Sequence Changes in a Minibinder Against a Bacterial CHRD Domain-Containing Protein

The target is a bacterial CHRD domain-containing protein.

Target sequence: MKLGHKPLSFLTTTVFAAFLLISATSQAQIETYRARLSPMPTTPQTVTTITGEGEVLLTLNGHTLSIQGKFEGMSSVATMAHIHNGPPAQPGPVIHQLGVSSASAGEINAELELTDQQITALRNNSLYIQIHSGNNPPGELRGWIFARN

Starting binder sequence: MKLDVETPEEAFAELRKILKKGVETGNFEEGLAQMRIVFWSFYLKHGGLASQSVYVEYYRIKDQLRDAWEESQ

All structures and binding effects described here are computed predictions, not laboratory measurements.

Trial 1. The starting binder is the first template, the design against which a change is judged. Y43Q replaces a tyrosine in its second helix that packs against target A89. The variant is predicted to bind worse, and no reliable bound arrangement emerges. Glutamine may be a poor substitute for the ring's broad packing surface.

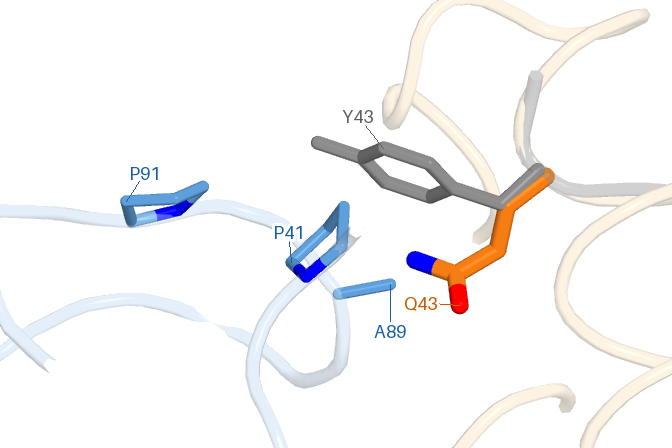
Y43Q overlaid on the template's pose near target P41, A89 and P91, with the old side chain gray, the new one orange and target residues blue. Here and below, any dashes link polar atoms that lie close in one sampled model; the discussion ignores those that don't recur across predictions.

Trial 2. G48A, L49K and Y59S alter the third helix. G48 grazes target P88, A89 and Q90, while L49 rests on Q90. Y59 packs against target A35, R36 and F146 and hydrogen-bonds to the R34 backbone. Predicted affinity rises sharply, and this variant becomes the template. A48 and K49 touch what their predecessors did, while S59 retains only F146. Alanine may steady the helix and serine may relieve crowding, but their contributions cannot be separated.

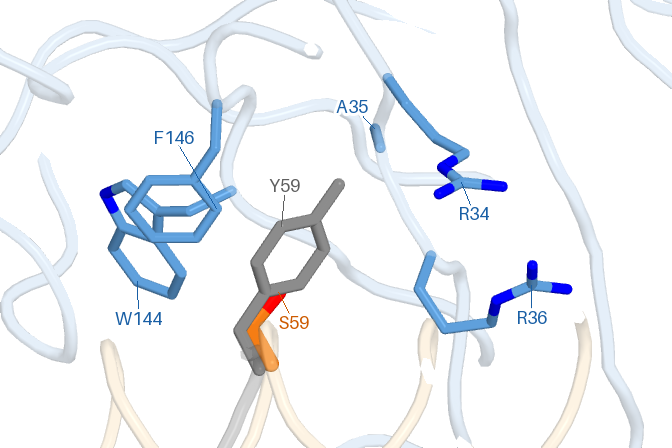
Y59S beside target R34, A35, R36 and F146.

Trial 3. Q52N, Y55F and D63E come together. Q52 lightly touches target P87 through Q90. Y55 packs against target P88, A89, W144 and F146 and hydrogen-bonds to the W144 backbone, while D63 forms salt bridges with target R34 and R36. The variant is a much poorer predicted binder, with no dependable pose. Though conservative, these changes remove a hydroxyl and alter the reach of polar groups, either of which could matter.

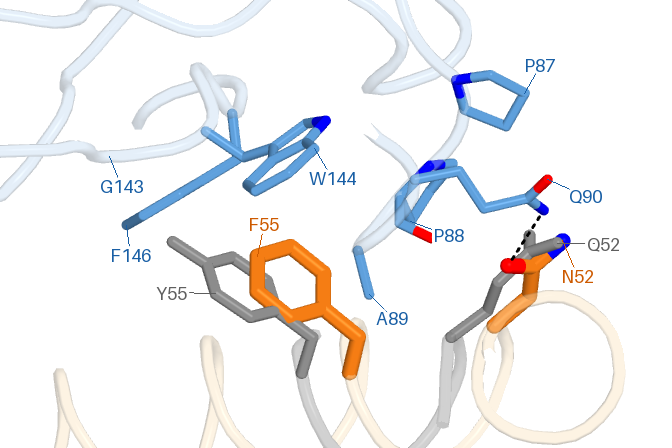
Y55F and Q52N near target P88, Q90, W144 and F146.

Trial 4. K49L, S51T and Y55W affect the lysine on target Q90, a serine grazing target A89, and the tyrosine against target W144. Predicted affinity falls steeply, and the binder cannot be placed with confidence. Tryptophan may not fit the tyrosine's space, though the other changes could contribute.

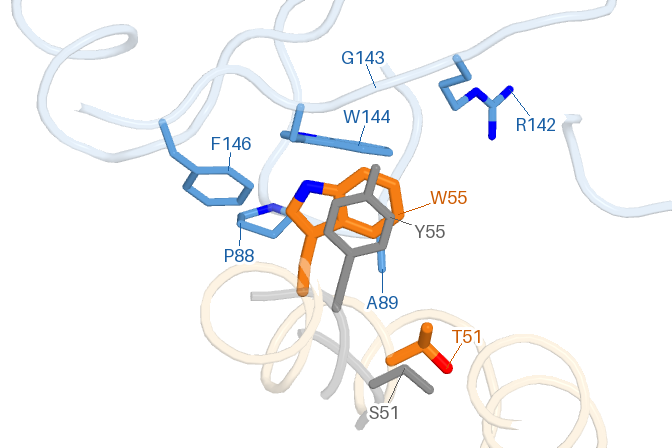
Y55W and S51T overlaid on the template's pose near target A89, W144 and F146.

Trial 5. K49L and Q52N change neighbors of the target's P87–Q90 loop, where K49 packs and Q52 brushes past. This is expected to be a far weaker binder, again without a reliable pose. The pair suffices for a large loss with Y55 intact, so Y55 cannot simply be blamed for trials 3 and 4.

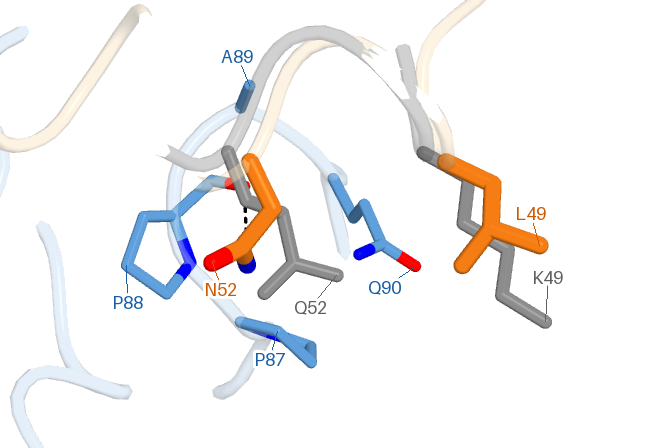
Q52N and K49L beside target P87 through Q90.

Trial 6. The changes are F39Y, S51L and K62G. F39 and S51 only skim target A89, whereas K62 lies against target R36 and hydrogen-bonds to S38. The variant is predicted to bind much worse, and its placement is uncertain. Glycine removes the lysine's bonding group and may also loosen the helix.

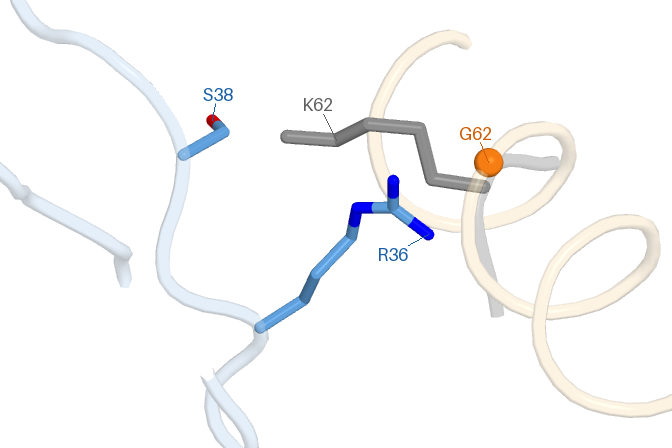
K62G near target R36 and S38.

Trial 7. S41H replaces a second-helix serine that has no lasting contact with the target. The result is a better predicted binder and becomes the template. Histidine makes no steady contact either, so the contacts do not explain the gain.

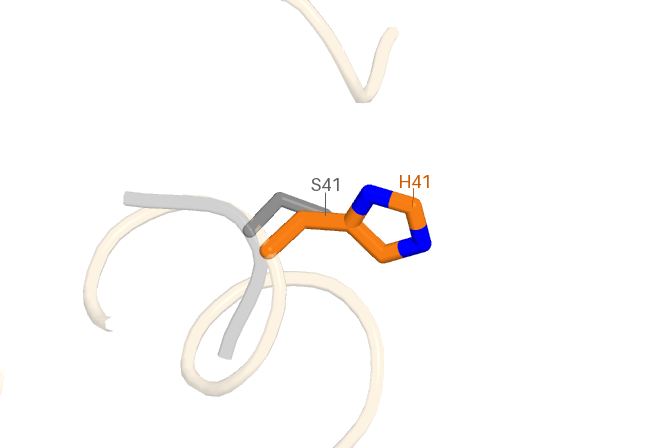
S41H, with no target residue near enough to be drawn.

Trial 8. L32A, R36Y and Y58F are combined. Binder L32 and Y58 graze target E53 and S38, respectively, and binder R36 packs against target P39. Predicted affinity drops greatly, leaving no trustworthy pose. Losing the flexible, charged arginine is one possible cause, but no change is isolated.

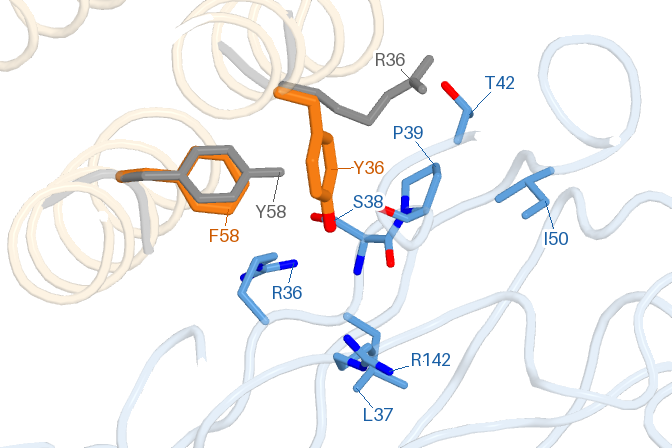
R36Y and Y58F overlaid on the template's pose near target S38, P39 and I50.

Trial 9. W40A and L44H alter the second helix, where W40 rests on target P41 and T42 and L44 makes no steady contact. The variant is predicted to bind better and takes over as the template. The binder shifts: A40 meets target V47, I37 meets T48, and H41 and H44 both pack against P44. Binder R36 gains a salt bridge to target E53. Removing the bulky tryptophan may let the helix settle along this surface, although H44 could share the credit.

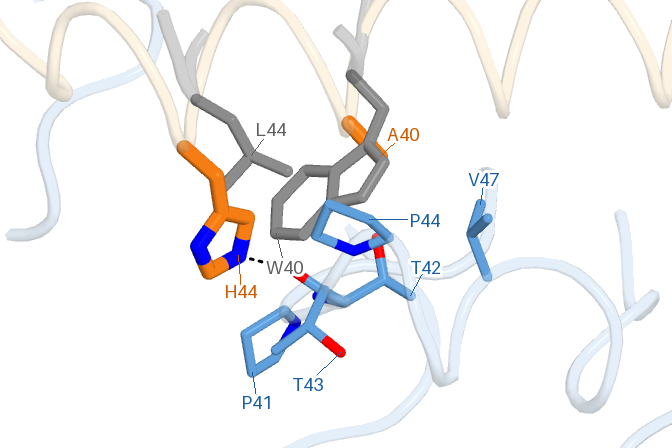
W40A and L44H near target P41, T42, P44 and V47.

Trial 10. L32M, S59M and K62Y enlarge or reshape three side chains. L32 has no steady contact, S59 touches target F146, and K62 packs on target R36 and hydrogen-bonds to S38. A much weaker binder is expected. M32 stays out of contact, while M59 and Y62 both lean on target R36. The loss may reflect their forfeited contacts with F146 and S38; binder D63 also stops packing on target R34.

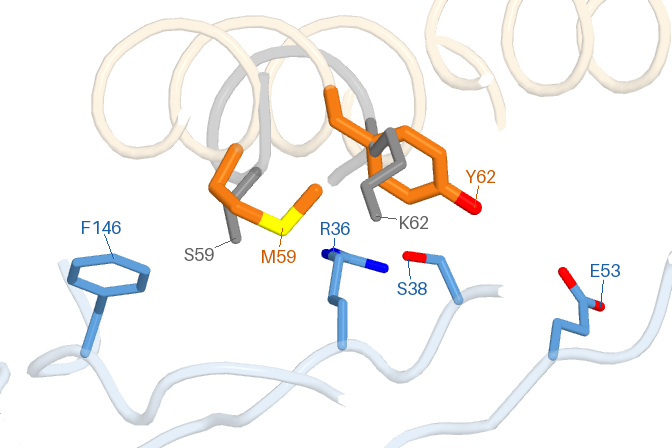
K62Y and S59M near target R36, S38 and F146.

Trial 11. Y55R and V56Y replace the tyrosine against target A89, W144 and F146 and the valine against target P88 and F146. The variant is predicted to bind far worse, with no convincing bound arrangement. A charge and a larger neighbor probably suit this mostly nonpolar patch poorly.

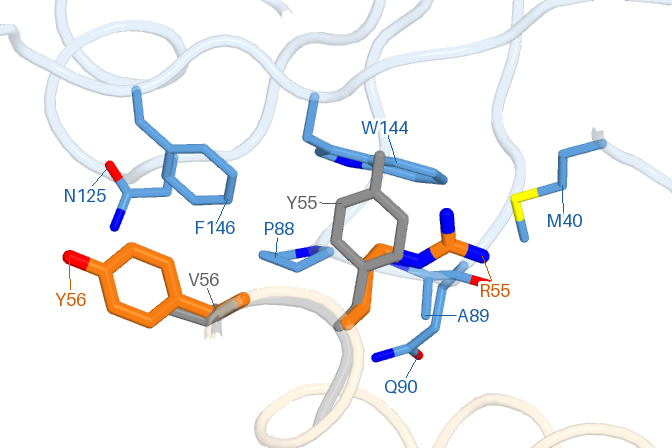
Y55R and V56Y overlaid on the template's pose near target P88, W144 and F146.

Trial 12. H41F, Y55E and D63A replace the histidine on target P44, the tyrosine on target W144 and the aspartate paired with target R34 and R36. Predicted affinity falls heavily, and no pose is dependable. Plausibly, the variant suffers from both introducing charge at a nonpolar patch and removing it beside the arginines.

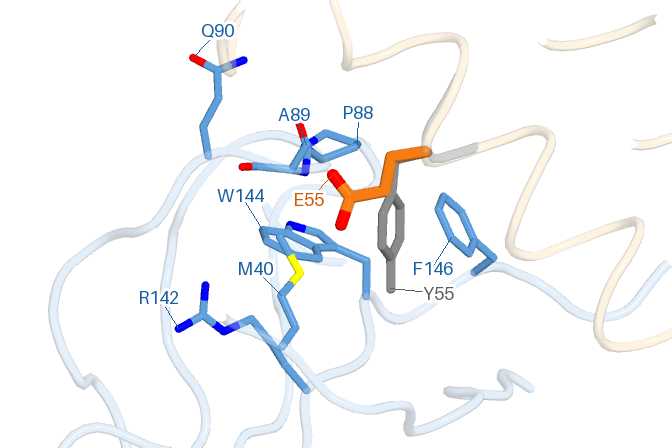
Y55E overlaid on the template's pose near target A89, W144 and F146.

Trial 13. H41R and Y55V again change the residues on target P44 and W144. The variant is a poorer predicted binder. R41 makes no steady contact, and V55 still reaches target A89 and W144 but loses F146 and the backbone hydrogen bond. Contacts with target V47, T48 and E53 also disappear. Valine seems to fill the tyrosine's role only partly, though R41 may contribute to the loss.

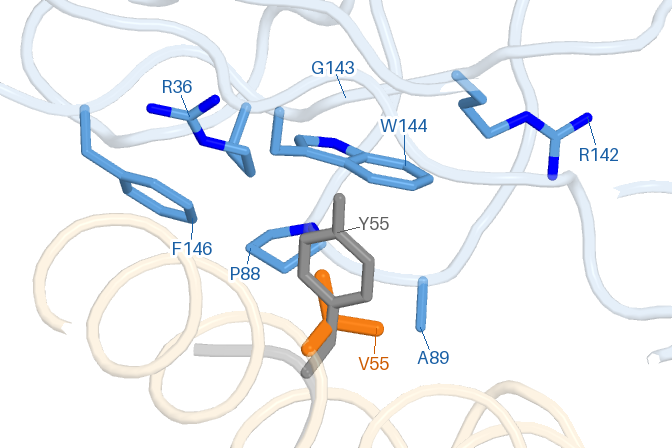
Y55V near target A89, W144 and F146.

Trial 14. Y43L and Y55W replace tyrosines that now lie against target M40 and W144, respectively. This design is expected to be a much weaker binder and cannot be positioned reliably. As in trial 4, keeping an aromatic ring at position 55 does not suffice, but the loss of Y43 could also be responsible.

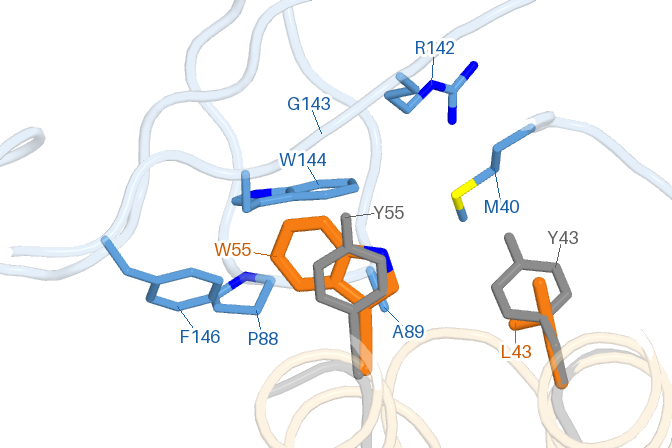
Y55W and Y43L overlaid on the template's pose near target M40, W144 and F146.

Trial 15. H44F replaces a histidine packed against target P44. Predicted affinity is essentially unchanged, so the template keeps H44. Phenylalanine packs on the same proline, suggesting that a flat ring matters here more than histidine's polar atoms.

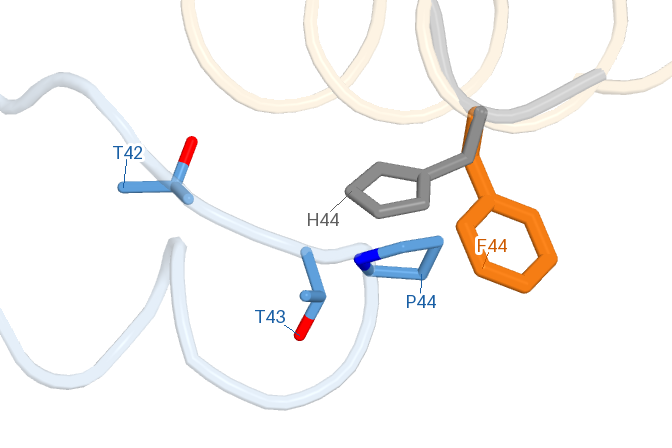
H44F beside target T42, T43 and P44.

Trial 16. H44F is joined by S59Y and R66Y. H44 touches target P44, S59 touches target F146, and R66 packs against target R36 despite their like charges. The variant is predicted to bind much worse. In a shifted pose, Y59 meets target A89, W144 and F146, and Y66 meets target R36 and S38. F44 loses its contact, as do A48 and K49 with target Q90, and the bridge to target E53 breaks. Since H44F alone is neutral, the added tyrosines probably displace the binder.

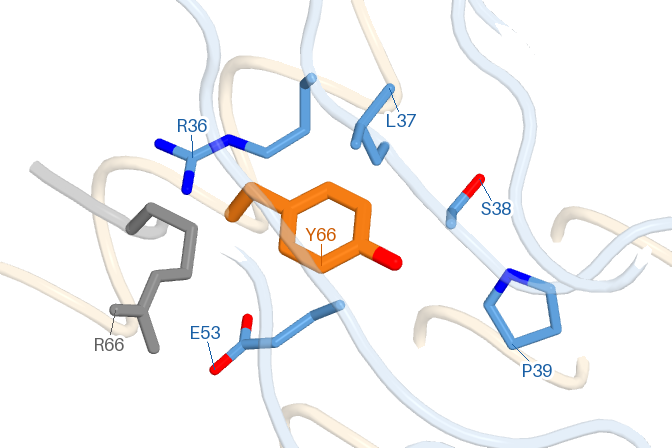
R66Y near target R36, S38 and E53.

Trial 17. L32V, A40D and K49E change a leucine without steady contact, the alanine on target V47 and the lysine on target Q90. The variant is predicted to bind about as well as the template, which is retained. V32 remains out of contact and E49 still packs on Q90. As the pose shifts, D40 hydrogen-bonds to the side chain and backbone of target T42. These bonds may offset lost contacts with target T48 and E53 and between binder H41 and target P44.

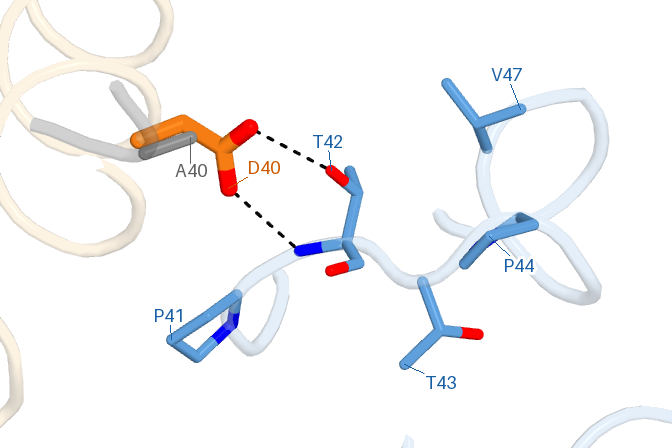
A40D near target T42, P44 and V47.

The best design is that of trial 9. It carries W40A, S41H, L44H, G48A, L49K and Y59S, has a confidently modelled interface, and is predicted to bind far better than the starting binder.

Final binder sequence: MKLDVETPEEAFAELRKILKKGVETGNFEEGLAQMRIVFAHFYHKHGAKASQSVYVEYSRIKDQLRDAWEESQ

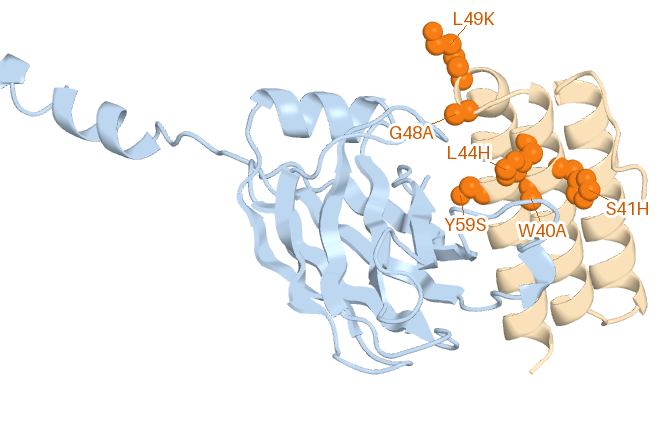
The final complex, with the target pale blue, the binder pale orange and side chains that differ from the start as orange spheres.

On the binder's third helix, the predictions favor Y55 against target A89, W144 and F146, where it offers both a ring and a hydrogen bond. Every variant replacing it fares worse, although none changes it alone. Beside it, they favor compact V56 and small S59 on target F146. Target Q90 is met by A48, Q52 for hydrogen bonding, and a long polar residue at 49, apparently of either charge. Binder D63 and D67 supply negative charge to the target's R34/R36 patch, and K62 hydrogen-bonds to target S38.

On the second helix, the predictions favor R36 opposite target E53, nonpolar I37 against V47 and T48, and F39 and Y43 against M40. Position 40 appears to suit a small residue, with H41 and a ring at 44 resting on target P44. The changes to avoid, mostly judged in combination, are replacing Y43 or Y55, shortening Q52, removing the bonding groups of K62 or D63, and adding bulk at 56 or 59.